Engineer: A lysine sits on one strand of this site, a positive charge beside a patch of isoleucines and leucines. The target is the bacterial large ribosomal subunit protein bL21, and the binder is a nanobody, numbered sequentially along its chain.

Target: MYAICNLKGHQVKVRPDETIKVQYRGDTKPGDIIVLDDILLLHNGKELKIGKPTVSAKVHAKVVEHGRDPKVIVFRKKKRTEYKKHKGHKQWFTLLHIEKIEAN

Starting nanobody: QVQLVESGGGLVRTGGSLRLSCAASGSINWYSLFKWYRQAPGLQREWIATILDDEIPEYASSVEGRFTGSRENEETVYLYLNNLEPEDTAVYYCEVFFLRTRESYWGQGTQVTVSS

Backbone model:
């Protein structure tokens, strides 16, 4: 079983019991349960359902933590020319643990 | 904005094999669906396979076990046609469908002809 969710224009494939990295959700705390309901595609193990425009399904996710992209921290000193390209881009993320996919 | 080109069709004898290709140009990602269809003369277009990413493709019962779909990369899918029969004679079409926008793009098709 898996689903493809739309999260603010980014498509993410999710499976039960999987941890995924998504765009920062600063309005949440570790331990919070959030519901993703913009489901574009669901495979329930037997058939593939494509949304019209969404599938009647919900994804329950637990906020694990918030963090910063390690790439931004690690590369600060490595390339002088590249630092001009990456000016002002600190990327925060949220880790979500997929608790379950609830099909209609 | 997205263009699809099918290729690999041709004339083959009963029991033969072919590999069809569908190549897309433009911005494509893994969360676009590639679908294969075919249309025999005088018949309605028939869905035969759906390919998402590296997941196991979905197949119509008429071709399951004989045809195999795969996705090489974001822009290219294949359809392997094995144990071909005269009833498999058709124009084979590729569609790409974008999940978020619900937009579809179609190729012009490639002819497969299976002789006795």
């Amino acid at each position: 079983m898996y689903a493809i969710c739309n999260l603010k224009g980014h498509q993410v494939k999710v499976r039960p019991d999987e941890t995924i990295k998504v765009q920062y959700r600063g309005d949440t705390k570790p331990g919070d349960i959030i519901v993703l309901d913009d489901i574009l595609l669901l495979h329930n193990g037997k058939e593939l359902k494509i949304g019209k425009p969404t599938v009647s399904a919900k994804v329950h996710a637990k906020v694990v933590e918030h963090g910063r992209d390690p790439k931004v921290i690690v590369f600060r000193k490595k390339k002088r020319t590249e630092y001009k390209k990456h000016k002002g881009h600190k990327q925060w993320f949220t880790l979500l643990h997929i608790e379950k996919i609830e099909a209609n | 904005q997205v263009q699809l080109v099918e290729s690999g069709g041709g004339l083959v004898r009963t029991g033969g094999s072919l590999r069809l290709s569908c190549a897309a140009s433009g911005s494509i990602n893994w969360y676009s669906l590639f679908k294969w269809y075919r249309q025999a003369p005088g018949l309605q277009r028939e869905w035969i396979a759906t390919i998402l990413d590296d997941e196991i493709p979905e197949y119509a019962s008429s071709v399951e076990g004989r045809f195999t779909g795969s996705r090489e990369n974001e822009e290219t899918v294949y359809l392997y046609l094995n144990n071909l029969e005269p009833e498999d004679t058709a124009v084979y079409y590729c569609e790409v469908f974008f999940l978020r926008t619900r937009e579809s793009y179609w190729g012009q098709g490639t002819q497969v002809t299976v002789s006795s």

Analyst: Every structure and outcome here is computed, and no experiment backs what is said about binding.

Engineer: What does p.Lys35Glu do? The binder's Lys35, in CDR1, only grazes target Ile50.

Analyst: The design ranks worse, and the model cannot place it reliably on the target. So faint a contact doesn't explain that; the charge reversal may disturb the nanobody itself.

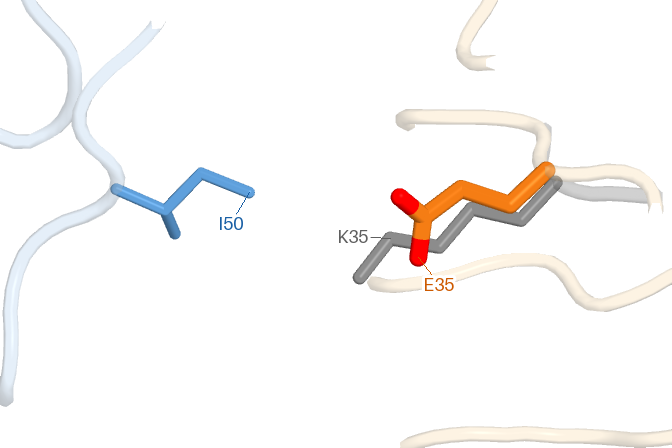
The p.Lys35Glu swap near target Ile50, with the old side chain gray, the new one orange and target residues blue. Each close-up shows one of several predicted models, with close polar atoms joined by dashes; the description keeps to bonds found in a majority of the models.

Engineer: And p.Leu33Phe + p.Glu55Arg? Leu33 in CDR1 rests against target Leu41 and Ile50. Glu55 in CDR2 lies against target Tyr2 and forms salt bridges with Lys13 and Arg15.

Analyst: It is far less likely to bind, by the model, and has no dependable pose. Arginine would face two positive charges and phenylalanine may crowd its neighbors, but their effects can't be separated.

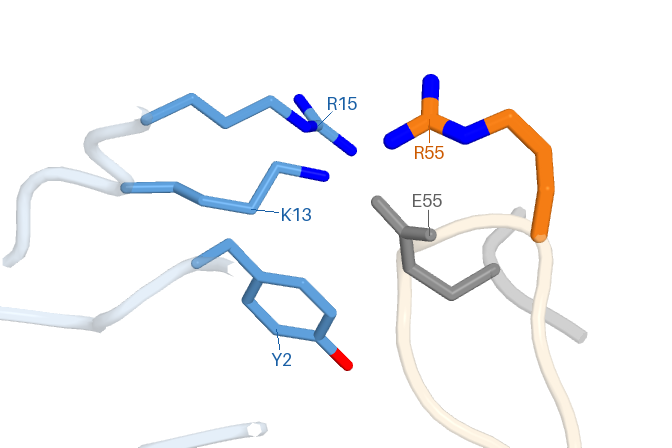
The p.Glu55Arg swap, overlaid on the earlier pose, with target Tyr2, Lys13 and Arg15.

Engineer: What about p.Trp30Arg? This CDR1 tryptophan makes no lasting contact with the target.

Analyst: That ranks better and becomes the current lead. Arg30 sits near target Lys13, a like charge, so the contacts don't explain the gain. Replacing an unused hydrophobic ring with a polar side chain may suit the loop.

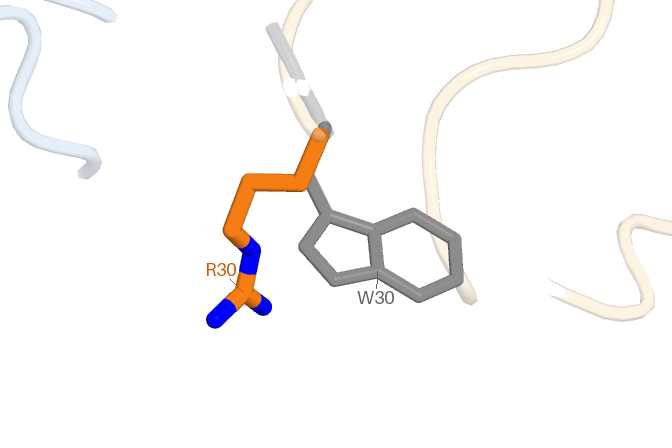
The p.Trp30Arg swap, with no target residue near enough to draw.

Engineer: Take p.Phe97Ile + p.Arg102Phe, both in CDR3. Phe97 leans on target Ile50, while Arg102 hydrogen-bonds to the target's Gly51 backbone and lies along Lys52 and Pro53.

Analyst: The pair ranks far worse, with no trustworthy placement. Phenylalanine's side chain cannot donate that hydrogen bond, and isoleucine has less reach than the ring it replaces. Either could be responsible.

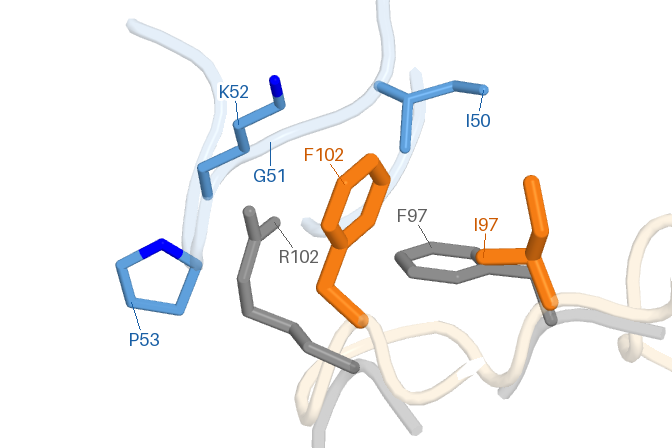
The p.Phe97Ile and p.Arg102Phe swaps beside target Ile50, Gly51, Lys52 and Pro53.

Engineer: How does p.Tyr31Leu fare? Tyr31, in CDR1, covers target Ile4, Gln11, Val12 and Lys13.

Analyst: It is predicted to bind more tightly and takes over as the current lead, keeping Arg30. Leu31 touches the same residues. I infer that a compact nonpolar side chain fits these strands more comfortably than a ring with a hydroxyl.

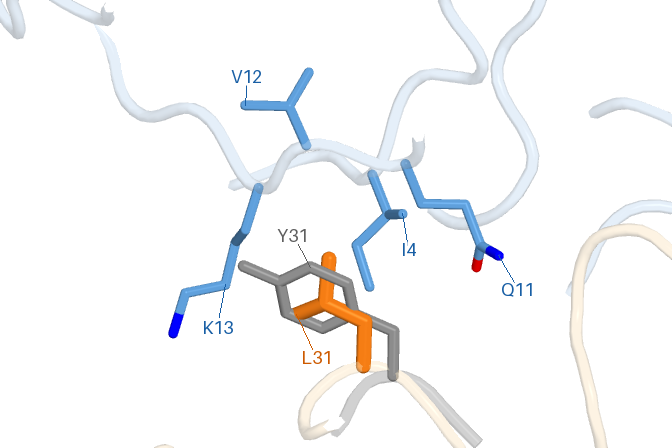
The p.Tyr31Leu swap against target Ile4, Gln11, Val12 and Lys13.

Engineer: And p.Leu99Phe? The CDR3 leucine nestles against target Ile4, Leu40 and Leu41.

Analyst: This one ranks worse. Phe99 keeps those partners, but elsewhere binder Leu31 loses target Ile4, binder Leu33 loses Leu41, and binder Arg100 loses Asn6. The larger ring seems to push its neighbors off the surface.

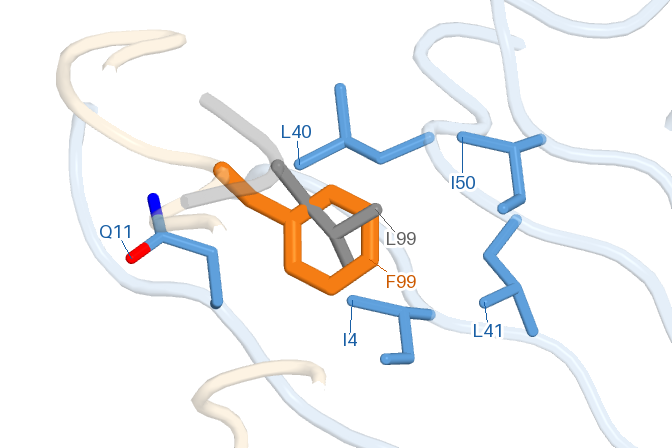
The p.Leu99Phe swap among target Ile4, Gln11, Leu40, Leu41 and Ile50.

Engineer: What if that leucine, with the same hydrophobic partners, shrinks through p.Leu99Ala?

Analyst: Predicted binding is much weaker. Ala99 still meets target Leu40 and Leu41 but no longer reaches Ile4. Binder Leu33 and Leu52 both lose target Leu41, and Leu33 picks up target Leu48 as binder Glu58 leaves it. Leucine appears sized for this spot, with phenylalanine too bulky and alanine too short.

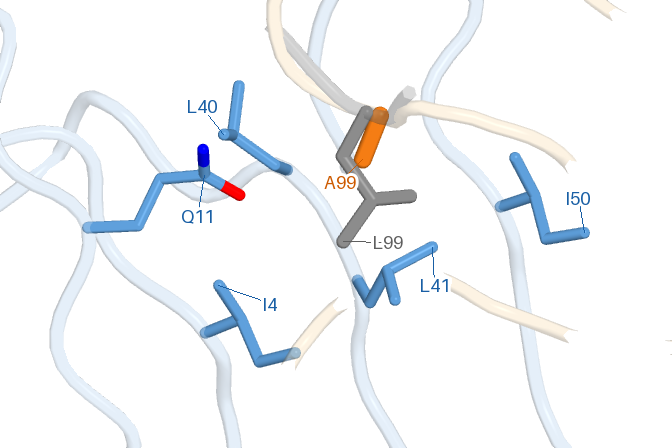
The p.Leu99Ala swap among target Ile4, Gln11, Leu40, Leu41 and Ile50.

Engineer: Consider p.Ser32Ala + p.Arg100Leu. Ser32 in CDR1 has no consistent target partner, and Arg100 in CDR3 touches target Asn6 and Gly9.

Analyst: The model finds it more likely to bind, so both swaps join Arg30 and Leu31 in the current lead. Leu100 keeps Asn6 and Gly9 and adds target Gln11 and Leu40, plausibly extending the hydrophobic contact. Ala32 still has no partner, but it could shape the loop, so neither swap gets sole credit.

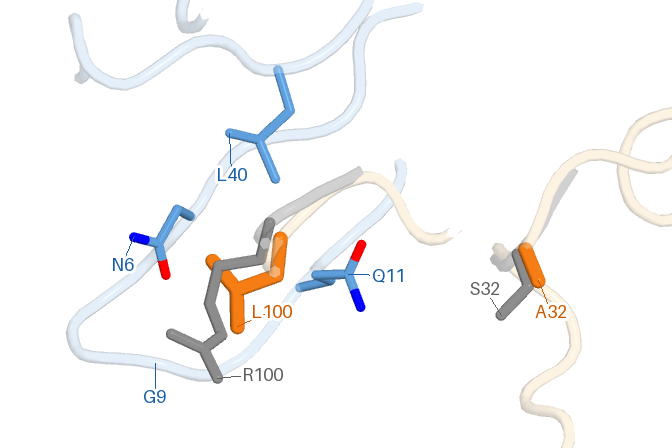
The p.Ser32Ala and p.Arg100Leu swaps with target Asn6, Gly9, Gln11 and Leu40.

Engineer: What comes of p.Asn29Tyr? Asn29, in CDR1, just brushes target Gln11.

Analyst: It ranks about the same and isn't kept. Tyr29 lies against Gln11 and hydrogen-bonds to its backbone. At the edge of the site, that bond may simply replace one with water.

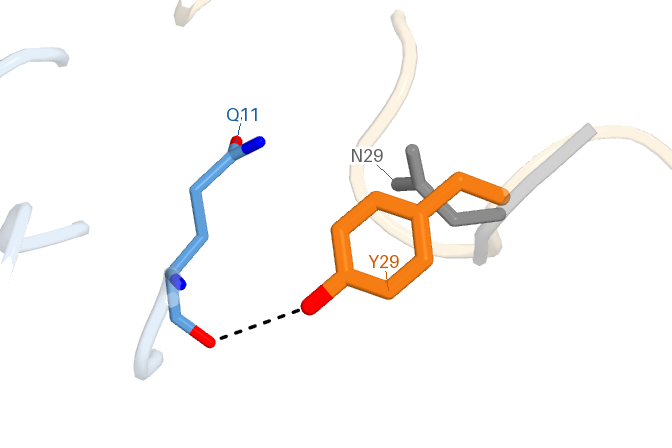
The p.Asn29Tyr swap beside target Gln11.

Engineer: And p.Leu33Trp, at the leucine touching target Leu41 and Ile50?

Analyst: It ranks far worse, and no convincing pose emerges. The indole is probably too large for the space, which would also fit the earlier result with Phe33.

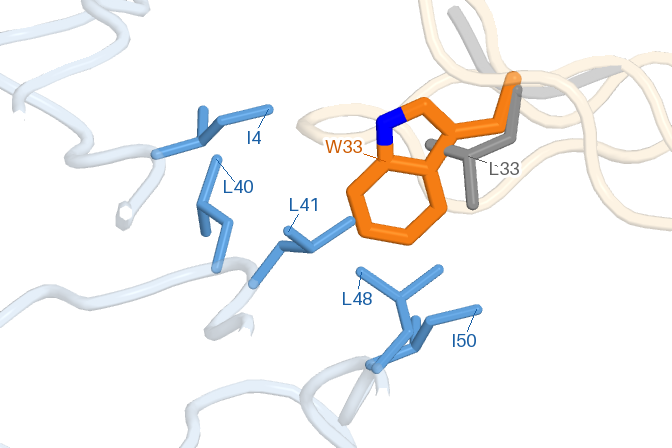
The p.Leu33Trp swap, overlaid on the earlier pose, with target Ile4, Leu40, Leu41, Leu48 and Ile50.

Engineer: How about p.Glu58Asn in CDR2? Glu58 hydrogen-bonds to target His43 and rests on Leu48.

Analyst: Predicted binding hardly changes, so the current lead stands. Asn58 keeps the His43 bond and adds one to the target's Lys46 backbone, while binder Thr50 takes up contact with Leu48. A neutral hydrogen-bonding group seems to serve as well as the charge.

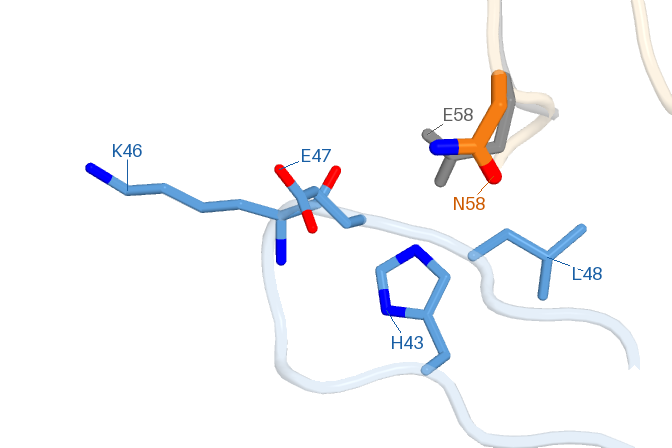
The p.Glu58Asn swap near target His43, Lys46, Glu47 and Leu48.

Engineer: What about p.Asp53Phe + p.Leu99Ala? Asp53 in CDR2 forms a salt bridge with target Lys13, and Leu99 contacts target Ile4, Leu40 and Leu41.

Analyst: By the model, it is much less likely to bind. Phe53 only skims Lys13, and binder Asp54 loses its own salt bridge to that lysine. Ala99 retains just Leu40, and binder Leu33 and Leu52 again leave target Leu41. Ala99 alone was already very costly, so the share due to Phe53 is unclear.

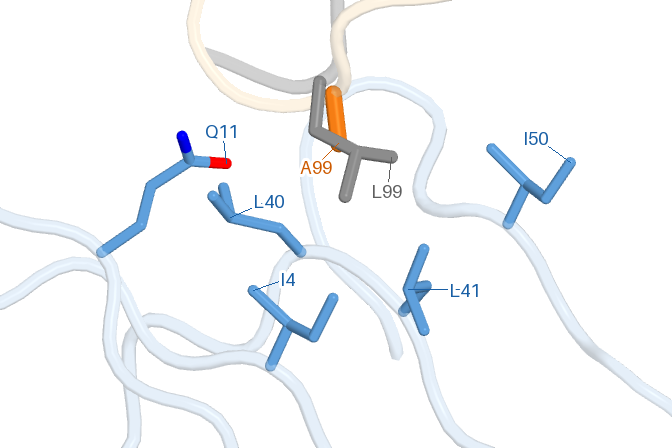
The p.Leu99Ala swap of this pair, with target Ile4, Gln11, Leu40, Leu41 and Ile50.

Engineer: And p.Leu33Gln + p.Phe97Met? Leu33 sits against target Leu41 and Ile50, and in the current lead Phe97 touches Ile50 only lightly.

Analyst: The design ranks far worse and cannot be placed with confidence. A polar amide would suit those hydrocarbon side chains poorly, though losing the Phe97 ring may also matter.

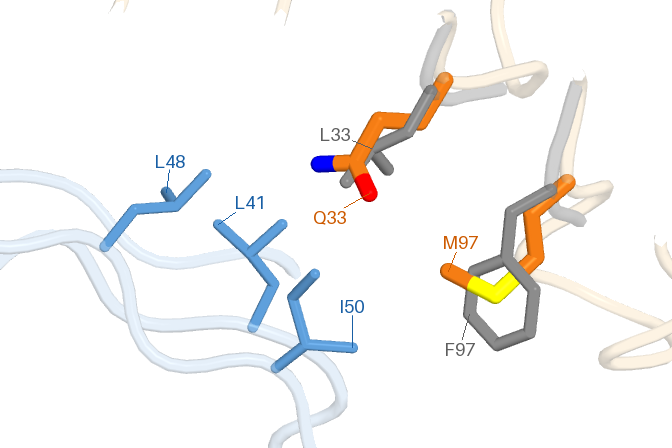
The p.Leu33Gln and p.Phe97Met swaps, overlaid on the earlier pose, with target Leu41, Leu48 and Ile50.

Engineer: Suppose it is p.Leu33Gln + p.Leu100Phe. Leu33 has those same partners, and Leu100 contacts target Asn6, Gly9, Gln11 and Leu40.

Analyst: That is predicted to bind far more weakly, again with an uncertain pose. Gln33 is common to both pairs, which makes it a suspect, but it never appears alone and Phe100 could be too bulky.

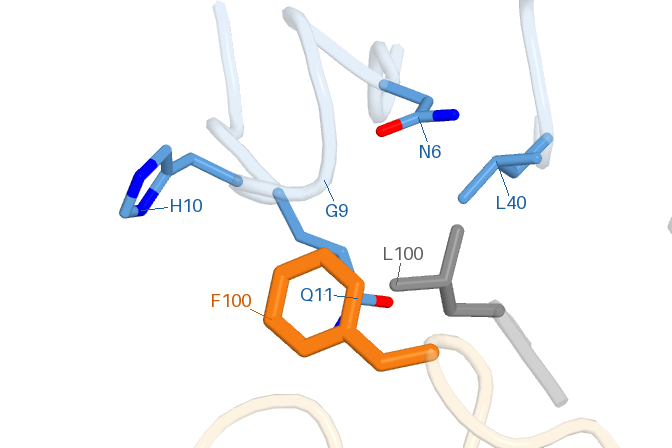
The p.Leu100Phe swap, overlaid on the earlier pose, with target Asn6, Gly9, His10, Gln11 and Leu40.

Engineer: What does p.Asp54Asn do? This CDR2 aspartate has a salt bridge with target Lys13.

Analyst: It ranks level with the current lead, which stays. Asn54 hydrogen-bonds to Lys13 instead. Binder Asp53 and Glu55 presumably supply enough negative charge.

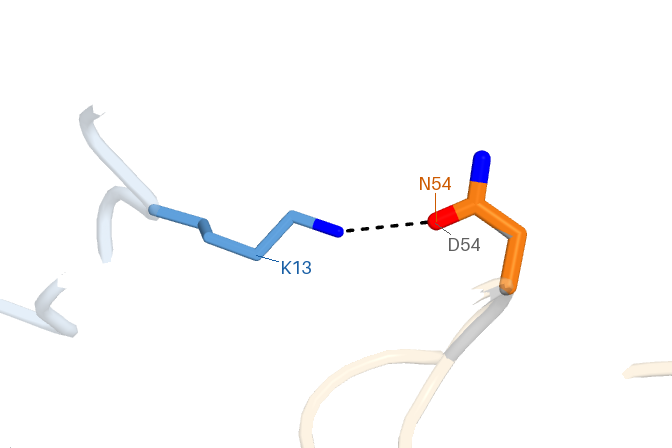
The p.Asp54Asn swap beside target Lys13.

Engineer: And next door, p.Asp53Asn? Asp53 also forms a salt bridge with target Lys13.

Analyst: Here the ranking is far worse. Asn53 hydrogen-bonds to the lysine, but binder Leu31 loses contact with it. Asp53's charge may hold Lys13 where Leu31 can meet it, which would fit the Phe53 pair too. Neighboring aspartates with the same partner need not matter equally.

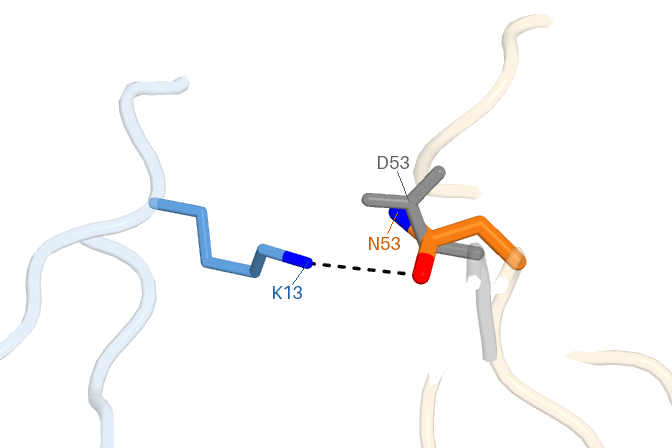
The p.Asp53Asn swap beside target Lys13.

Engineer: What happens with p.Leu31Glu? Leu31 lies across target Ile4, Gln11, Val12 and Lys13.

Analyst: Binding becomes far less likely, by the model. Glu31 keeps only Gln11 and forms no salt bridge with Lys13. Binder Leu99 gains target Gln11, while binder Arg102 loses target Lys52. Since tyrosine also made the fuller set of contacts, this position appears to need nonpolar surface despite the nearby charge.

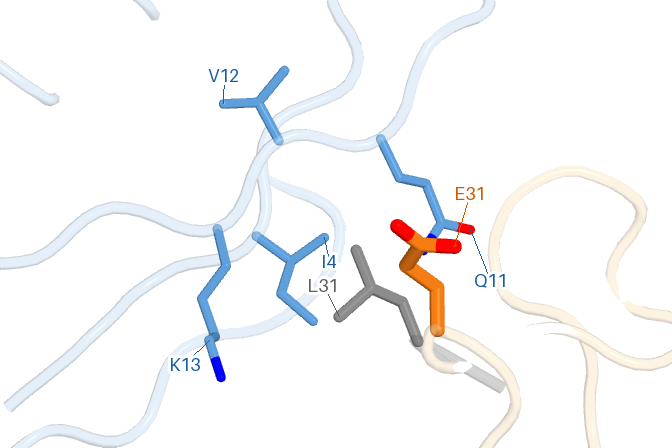
The p.Leu31Glu swap with target Ile4, Gln11, Val12 and Lys13.

Engineer: How does p.Thr50Ile fare? The binder's Thr50, in CDR2, scarcely reaches target Leu48.

Analyst: It ranks much the same and isn't carried forward. Binder Ile50 settles against Leu48, but that contact may be too peripheral to matter.

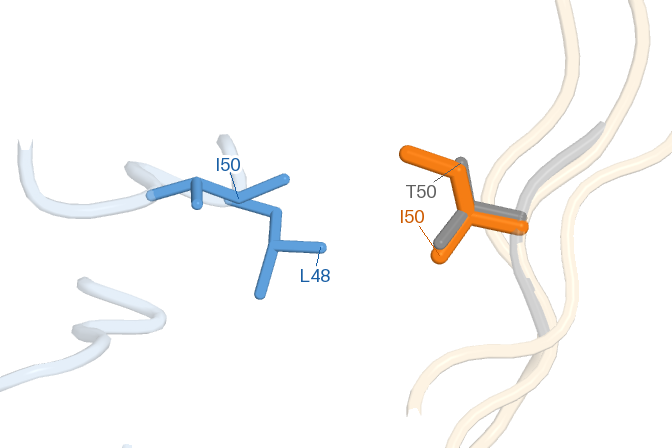
The p.Thr50Ile swap near target Leu48 and Ile50.

Engineer: Which design comes out best overall?

Analyst: The one carrying p.Trp30Arg + p.Tyr31Leu + p.Ser32Ala + p.Arg100Leu. It ranks far better than the start, and its interface is predicted with confidence.

Its sequence: QVQLVESGGGLVRTGGSLRLSCAASGSINRLALFKWYRQAPGLQREWIATILDDEIPEYASSVEGRFTGSRENEETVYLYLNNLEPEDTAVYYCEVFFLLTRESYWGQGTQVTVSS

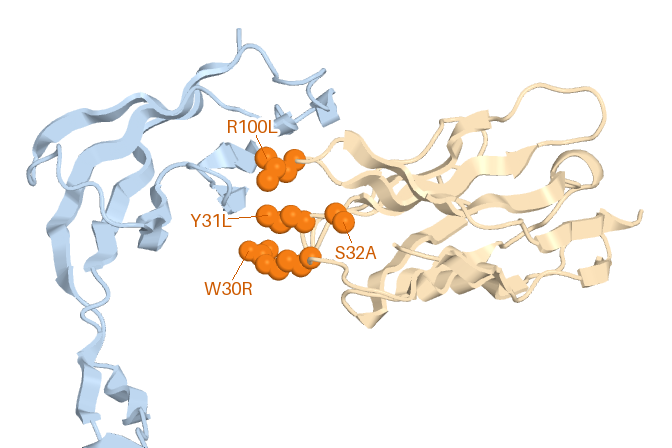
The whole final complex, with the target pale blue, the binder pale orange and side chains that differ from the start as orange spheres.

Engineer: So what does this target want from a binder?

Analyst: The predictions favor medium-sized hydrophobic side chains over the target's Ile4, Leu40, Leu41 and Ile50. Binder Leu31, Leu33 and Leu99 have the clearest support. Leu52 also touches this patch but is never varied, and Leu100 extends the contact, though it arrives together with Ala32.

They also favor negative charge facing target Lys13, above all from binder Asp53. Binder Glu55 bridges Lys13 and Arg15, and binder Arg102 bonds to the target's Gly51 backbone; both look worth keeping, as does Phe97, although each changes only as part of a pair. Binder positions 54 and 58 tolerate asparagine, arginine beats tryptophan at 30, and extra contacts from 29 and 50 bring no clear gain.

The predictions argue against bulky rings at binder positions 33 and 99, alanine at 99, glutamate at 31 or 35, neutralizing Asp53 and, less certainly, a polar side chain at 33.